# Nanobody mutations at a helical site on clathrin heavy chain 1-like

An arginine on a helix of clathrin heavy chain 1-like, from flowering plants (Mesangiospermae), met the starting nanobody in two ways: it packed against nonpolar side chains and formed a salt bridge with an aspartate. All structures and binding effects described here came from computation rather than experiment.

Target, possibly one domain of the protein: MEAKLPDARPLINVCDRFGFVPDLTHYLYTNNMLRYIEGYVQKVNPGNAPLVVGQLLDDECPEDFIKGLILSVRSLLPVEPLVDECEKRNRLRLLTQFLEHLVSEGSQDVYVHNALGKIIIDSNNNPEHFLTTNPYYDSRVVGKYCEKRDPTLAVVAYRRGQCDDELINVTNKNSLFKLQARLQEWFQ

Starting nanobody: QVQLVESGGGLVQAGGSLRLSCGASGTGGIISEMGWYRQASGKQRELVASILSGGSTDYADSVKGRFTISRDNAKNTVYLQMNSLKPEDTAVYYCKAIVFDPDDDISYWGQGTQVTVSS

Predicted starting complex, target first:
């Protein structure tokens, strides 16, 4: 895959058929064939967009290109694999605009809301408001994410989701009984 | 140059089934999308179903649940399984193939095959 080809279309055909999507992406990117990457994702196989994004992140591709690519595919793009590829590389923040767009269109997908929650917690952008008002995130997933970052946010998430065992554990571990009592009074 | 050969049209009773095939031949490129369009007498040609090389599909609302598009990339052949046929499905069905180009795609059309559904 390291040899440069005069026409990448036969290579795209073979790599798509056999699932060599990261290798294909790396070849196209390192040979400055960005329009082939765009065309592949938009016109040939939008379902492989997460693998393309993952490899572009590994190749340190500028975020603006990746964001444009994601937005161009939009409704055909598999959200859960995309979130996974970005999160495992600590690049979830890249997806902010895309996830906010999905929410604005009415998405109730737990993967969308969990990812957006994690972004809000990491940026400290009014995370308590999100945790108390958003009904679609998984309280165990987001609460666990909070535990290593801010245990008081974990208490808020676990209380809201009625995750009693997790709530007891985090309050005992961090001496947060007074906050938990206030939240019980608040949500009665 | 890509040439498209349709087959499988004909006359069928309402409630029946037909399977259309369209084989693409020619040199060298990726056929990124294949699909079926239909044109009833006096009407505009409309999308019935399309399928990308990666398997993503699109269907007209009027055929969802009754028609299934599939594709054999090794043979560059697209199929349309038409079940629960209705008289309003009567039309000339055209195969379309789009050859990928990073700048400007090239579309090819078949000559069409008649499907007639009697009531």
């Amino acid at each position: 895959m390291e040899a440069k080809l005069p026409d990448a279309r036969p290579l795209i055909n073979v790599c798509d058929r056999f699932g060599f999507v990261p290798d294909l992406t790396h070849y196209l990117y390192t040979n400055n064939m960005l329009r082939y990457i765009e065309g592949y994702v938009q016109k040939v196989n939008p379902g492989n967009a997460p693998l393309v994004v993952g490899q572009l992140l590994d190749d340190e591709c500028p975020e603006d290109f990746i964001k444009g690519l994601i937005l161009s595919v939009r409704s055909l793009l598999p959200v859960e694999p995309l979130v996974d590829e970005c999160e495992k590389r600590n690049r979830l923040r890249l997806l902010t605009q895309f996830l906010e767009h999905l929410v604005s269109e009415g998405s109730q997908d737990v993967y969308v809301h969990n990812a957006l929650g994690k972004i809000i917690i990491d940026s400290n952008n009014n995370p308590e408001h999100f945790l108390t008002t958003n009904p679609y995130y998984d309280s165990r997933v987001v609460g666990k994410y909070c535990e290593k970052r801010d245990p008081t946010l974990a208490v808020v998430a676990y209380r809201r989701g009625q995750c009693d065992d997790e709530l007891i554990n985090v309050t005992n571990k961090n001496s947060l009984f007074k906050l938990q009592a206030r939240l019980q009074e608040w949500f009665q | 140059q890509v040439q498209l050969v349709e087959s499988g049209g004909g006359l069928v009773q309402a409630g029946g089934s037909l399977r259309l095939s369209c084989g693409a031949s020619g040199t060298g490129g990726i056929i990124s999308e294949m699909g079926w369009y239909r044109q009833a007498s006096g009407k505009q040609r409309e999308l019935v179903a399309s399928i990308l090389s990666g398997g993503s599909t699109d269907y007209a609302d009027s055929v969802k649940g009754r028609f299934t598009i599939s594709r054999d990339n090794a043979k560059n052949t697209v199929y349309l399984q038409m079940n629960s046929l209705k008289p309003e499905d009567t039309a000339v069905y055209y195969c379309k193939a789009i050859v990928f180009d990073p700048d400007d795609d090239i579309s090819y059309w078949g000559q069409g095959t008649q499907v007639t559904v009697s009531s």

Numbering is sequential along each chain and follows no antibody scheme. Each trial was made on the running best and compared with it.

## CDR1 and its neighbours

Trial 1 made G29D in CDR1, where the glycine had no steady contact with the target. The mutation was predicted to strengthen binding and was carried forward. The aspartate packed against target R9 and formed a salt bridge with it, which probably outweighed the nearby negative charge of target D7.

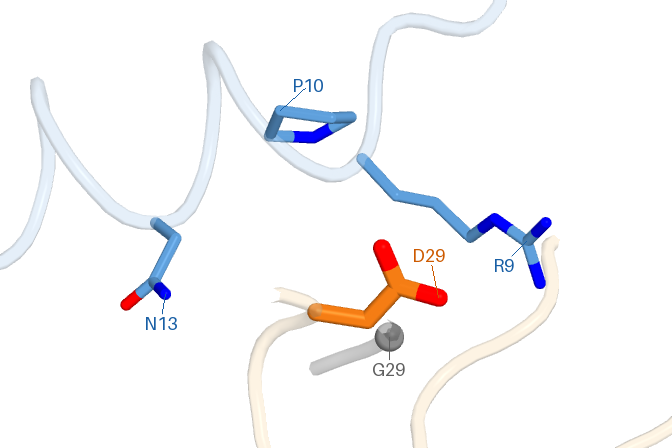
G29D beside target R9, P10 and N13, with the old side chain in gray, the new one in orange and target residues in blue. Dashes in these pictures mark polar contacts in a single prediction; a bond that most other predictions lack is treated as absent in the text.

Trial 2 introduced S32N/L52F. Binder S32 had rested against target K43 and V44, and binder L52 against target P46. The pair was predicted to weaken binding greatly and was discarded. No reliable complex emerged; either larger side chain may have crowded its site.

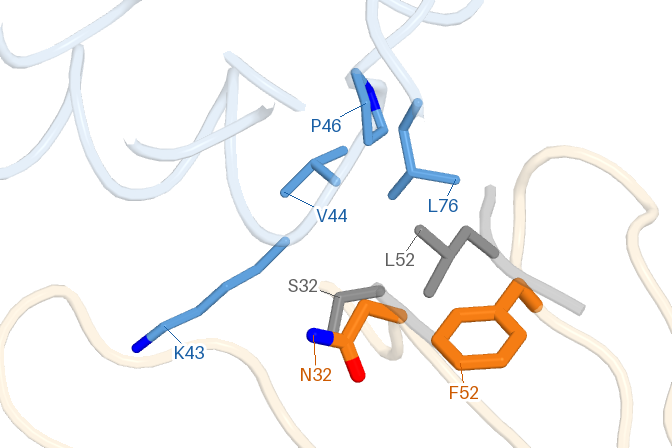
S32N/L52F near target K43, V44, P46 and L76.

In trial 3, D29G/S32R/D101L replaced two aspartates paired with target R9, along with the serine beside target K43 and V44. Predicted binding weakened sharply, and the running best stood. The nanobody could not be placed with confidence, plausibly because it had lost negative charge and gained positive charge opposite basic residues.

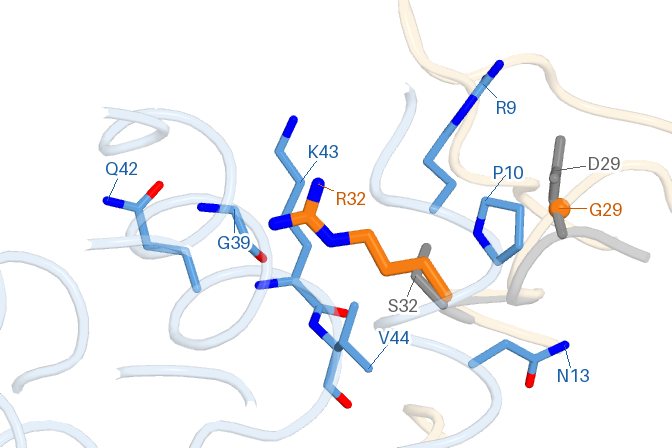
D29G/S32R overlaid on the earlier design's pose, with target R9, N13, K43 and V44.

## The R9 and R35 side of the target

Trial 4 tested D101E in CDR3. The aspartate had formed a salt bridge with target R9 and a backbone hydrogen bond with target K43. Although it preserved the charge, the mutation was predicted to weaken binding severely and was dropped. With no dependable pose, the cause stayed uncertain, but the loop's shape may have required the shorter side chain.

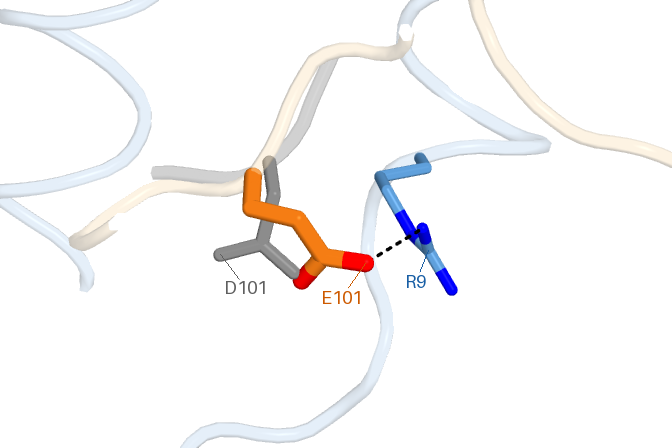
D101E next to target R9.

Trial 5 combined I30E/P102V. The isoleucine had touched target I12, N13, D16 and V44, and the proline target R35 and Y36. Much weaker binding was predicted, so neither was kept. The binding geometry was unresolved. A glutamate would probably have been ill suited to a partly nonpolar patch beside acidic D16, though losing the proline could also have contributed.

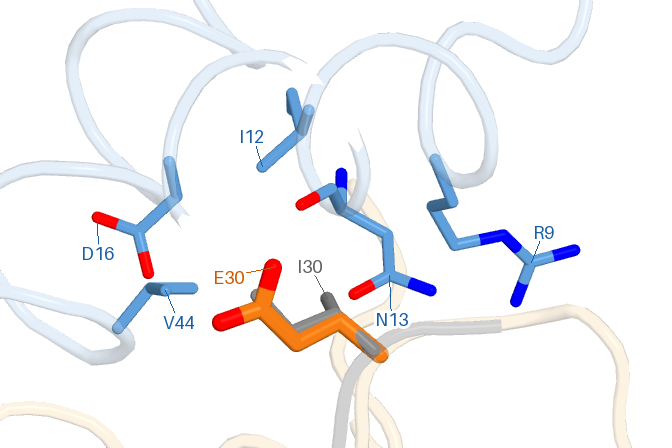
I30E among target R9, I12, N13, D16 and V44.

## The target's N13 and D16 patch

Trial 6 made G28V/S53M. Binder G28 had a backbone hydrogen bond with target N13, while binder S53 hydrogen-bonded to target D16 and touched V44. Together the mutations were predicted to strengthen binding, and the variant became the running best. V28 made no lasting contact, whereas M53 lay against target N13, D16 and V44. Binder I30 also gained contact with target R9 and lost it with V44. The methionine's broader packing may have repaid the lost hydrogen bonds, but neither mutation was tested alone.

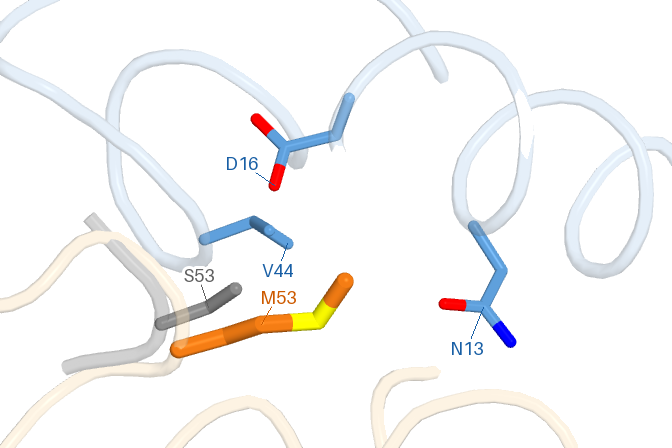
S53M with target N13, D16 and V44.

Trial 7, M53R, replaced that methionine against target N13, D16 and V44. It was predicted to weaken binding substantially, and methionine stayed. The arginine hydrogen-bonded to N13, formed a salt bridge with D16 and still touched V44, as binder I30 again did. However, it also sat close to target R17, and repulsion in this pose may have outweighed those gains.

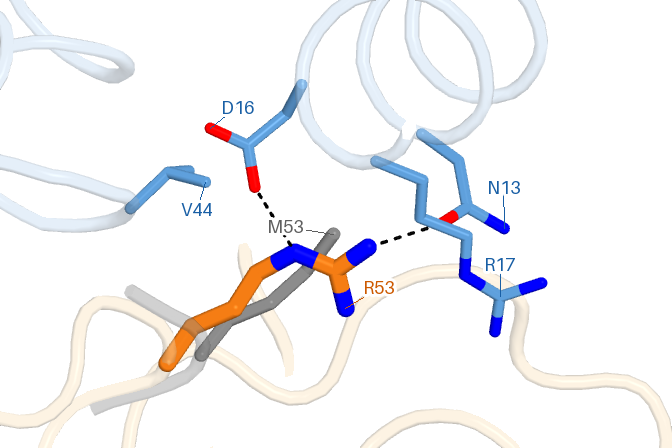
M53R beside target N13, D16, R17 and V44.

## CDR3 between the target helices

Trial 8 made F100H. The phenylalanine had nestled among target R9, Y36, G39, K43 and V44, with a backbone hydrogen bond to R9. A large loss of binding strength was predicted, and the mutation was rejected. No convincing pose remained, suggesting that a smaller, more polar ring could not fill the same role.

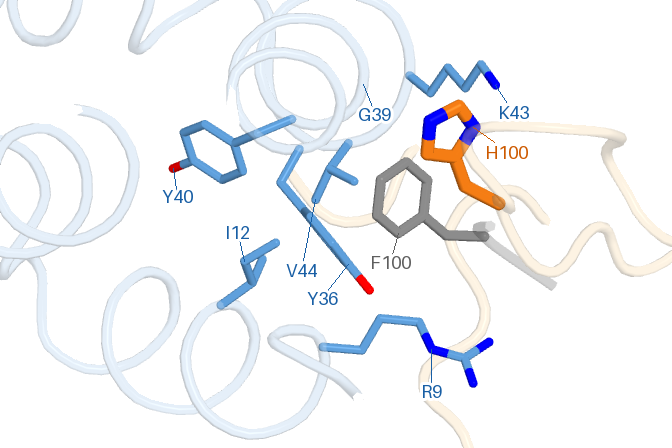
F100H superimposed on the earlier design's pose, among target R9, Y36, G39, K43 and V44.

Trial 9 placed F100E in the same pocket. This too was predicted to weaken binding greatly, leaving the running best unchanged. The complex was again poorly defined. Glutamate presumably gave up the ring's packing, and the nearby basic residues did not appear to compensate for enclosing a charge.

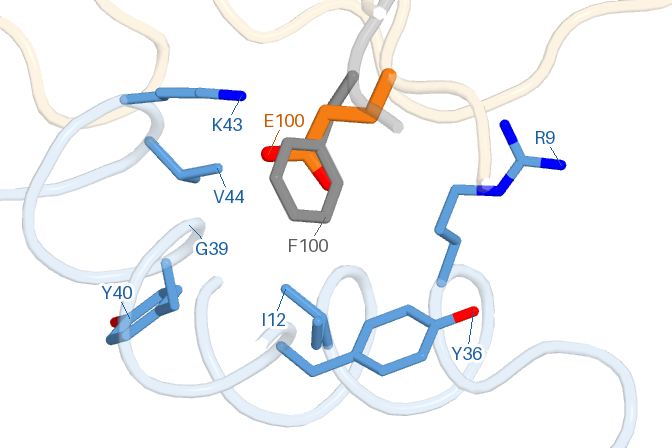
F100E laid onto the earlier design's pose, with target R9, Y36, G39, K43 and V44.

In trial 10, S32V/L52G/F100E altered that phenylalanine together with the serine at target K43 and V44 and the leucine at target P46. The set was discarded because predicted binding was far weaker. It gave no trustworthy pose. Since F100E alone had been enough for such a loss, the trial revealed little about the other two mutations.

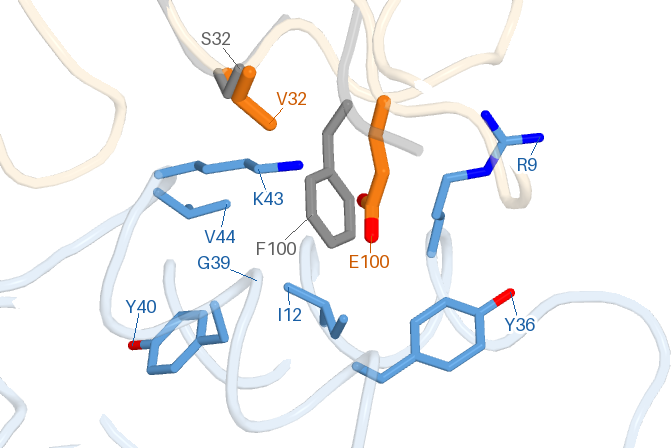
S32V/F100E overlaid on the earlier design's pose, near target R9, Y36, K43 and V44.

## Around target V44

Trial 11 introduced D29S/S32R/D101Q. In the running best, binder D29 lay near target D7, touched P10 and made a backbone hydrogen bond with N13. Binder S32 met target K43 and V44, while binder D101 only grazed target R9 and K43. The combination was predicted to weaken binding markedly and was set aside. No pose could be assigned with confidence. As in trial 3, a more positive binder probably suited the basic surface poorly, and the arginine may also have been too bulky.

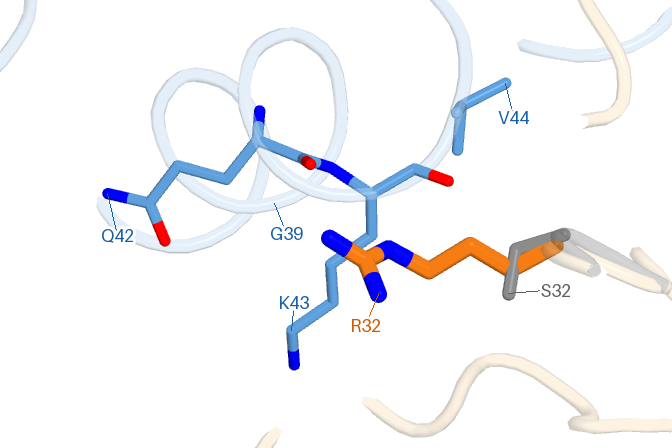
S32R on the earlier design's pose, beside target G39, Q42, K43 and V44.

Trial 12 tested G54V in CDR2, where the glycine shared a main-chain hydrogen bond with target V44. Predicted binding fell steeply, so glycine was retained. The variant had no well-defined pose. A branched side chain may have blocked the close approach of the backbones or disfavored a conformation that glycine readily adopts.

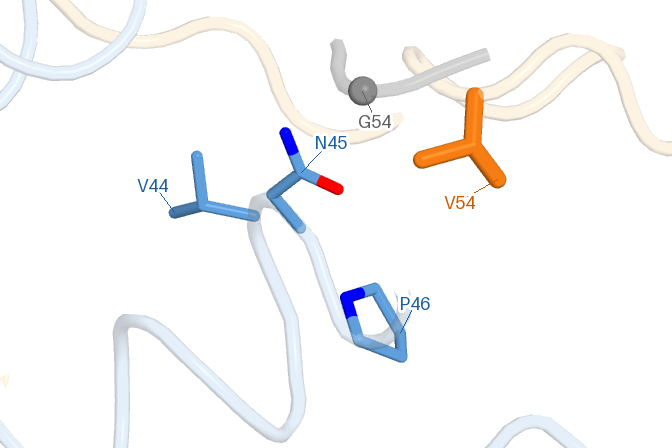
G54V next to target V44, N45 and P46.

Trial 13 combined M53R/S56N/I106E. The methionine had packed against target N13, D16 and V44, the serine had just brushed target P46, and the isoleucine had no persistent target contact. This variant was predicted to strengthen binding and became the running best. R53 formed a salt bridge with target D16, hydrogen-bonded to the side chain and backbone of N13, and packed against N13 and V44. Binder N56 settled against target P46, binder I30 regained target V44, and E106 made no steady contact.

Unlike in trial 7, the arginine showed no close approach to target R17. One or both accompanying mutations may have let it sit more favorably, or E106 may have offset the added charge, but their roles were not separated.

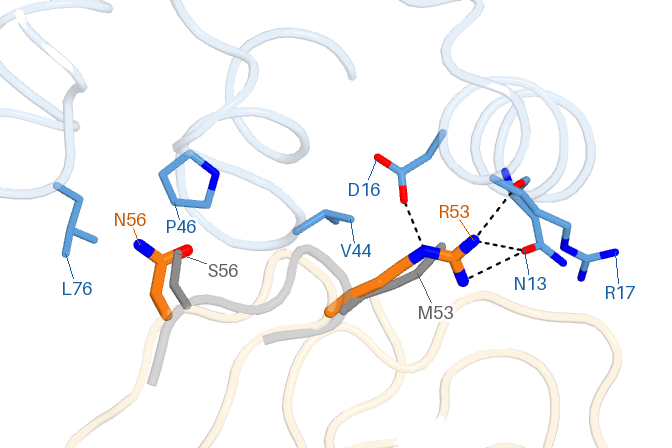
M53R/S56N with target N13, D16, R17, V44 and P46.

## The flanks and centre of the site

Trial 14 made N56F/P102E, replacing the asparagine at target P46 and the proline at target R35 and Y36. The pair was predicted to weaken binding considerably and was not adopted. F56 reached target P46, G47 and L76, while E102 touched target Y36 and made a backbone hydrogen bond, but no salt bridge, with R35. Elsewhere, binder S32 and R53 lost their packing against target V44 and N13, respectively, and binder D29 was no longer close to target D7. The lost packing, or a looser CDR3, may have cost more than the phenylalanine added.

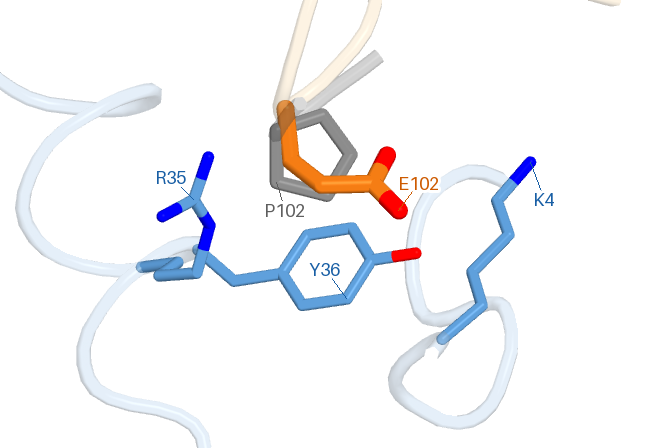
P102E near target K4, R35 and Y36.

In trial 15, L52T/P102G changed the leucine against target P46 and the same proline against R35 and Y36. Binding was predicted to be much weaker, and the running best was kept. No reliable arrangement was found. Both mutations removed nonpolar surface, and glycine probably made CDR3 more flexible.

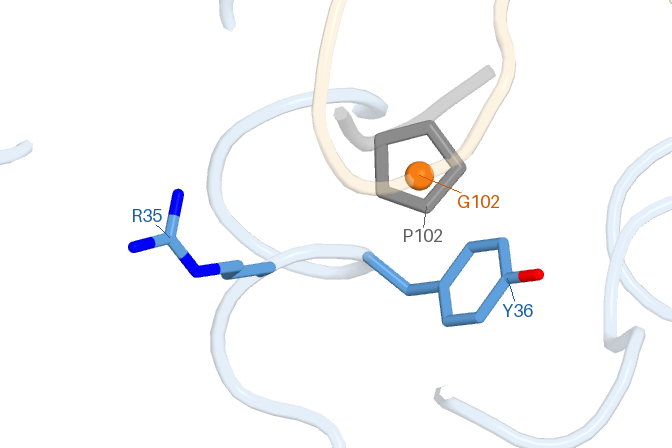
P102G beside target R35 and Y36.

Trial 16 introduced I30R/F100L. The isoleucine had contacted target R9, I12 and V44, and the phenylalanine target R9, Y36, G39, K43 and V44. These mutations were predicted to weaken binding severely and were dropped. The pose was uncertain. The arginine may have been repelled by target R9, and leucine may have underfilled the ring's pocket.

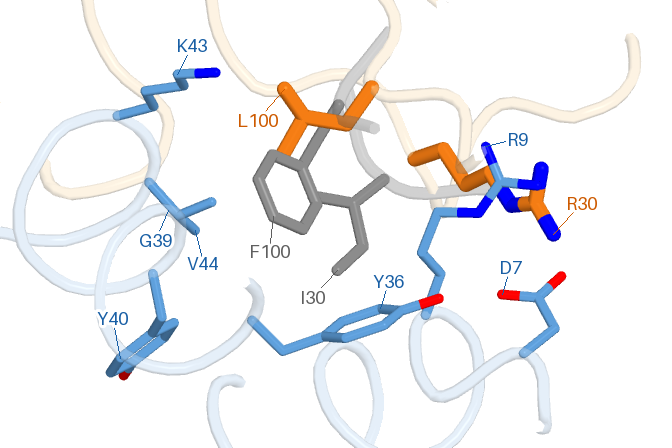
I30R/F100L superimposed on the earlier design's pose, with target D7, R9, Y36, K43 and V44.

## The interface as a whole

The best design overall came from trial 13. It carried G28V/G29D/S53R/S56N/I106E and was predicted to bind far more strongly than the starting nanobody, with a confidently modelled interface.

Final nanobody: QVQLVESGGGLVQAGGSLRLSCGASGTVDIISEMGWYRQASGKQRELVASILRGGNTDYADSVKGRFTISRDNAKNTVYLQMNSLKPEDTAVYYCKAIVFDPDDDESYWGQGTQVTVSS

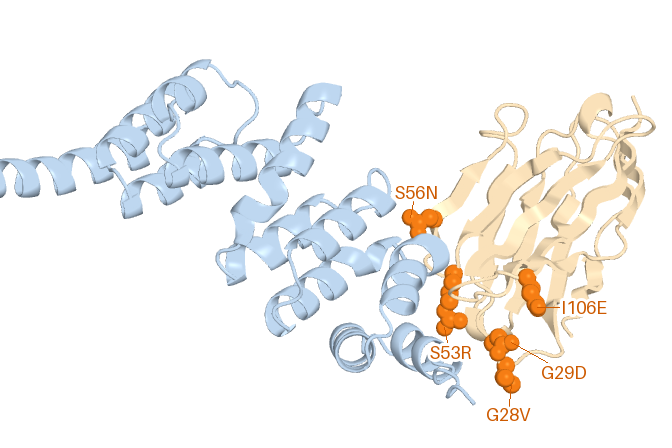
The final complex, with the target in pale blue, the binder in pale orange and side chains that differ from the start as orange spheres.

The predictions favored a nonpolar centre, with binder F100 among target R9, Y36, G39, K43 and V44, and binder I30 against target R9, I12 and V44. Around it they favored acidic side chains, with binder D29, D103 and D105 pairing with target R9, R35 and K43, respectively, although the latter two aspartates were never varied. Binder position 101 preferred aspartate to glutamate. In CDR2, they favored G54 for its backbone bond to target V44, with L52 and N56 against target P46. Arginine at binder position 53 suited target N13 and D16 only alongside S56N/I106E.

The predictions argued against polar or charged replacements for binder F100, a branched residue at 54, and trading acidic residues for positive charge near target R9 and K43. They also supported keeping the binder's small S32, aliphatic I30 and L52, and rigid P102, though less firmly, because each was only ever changed in combination with other mutations.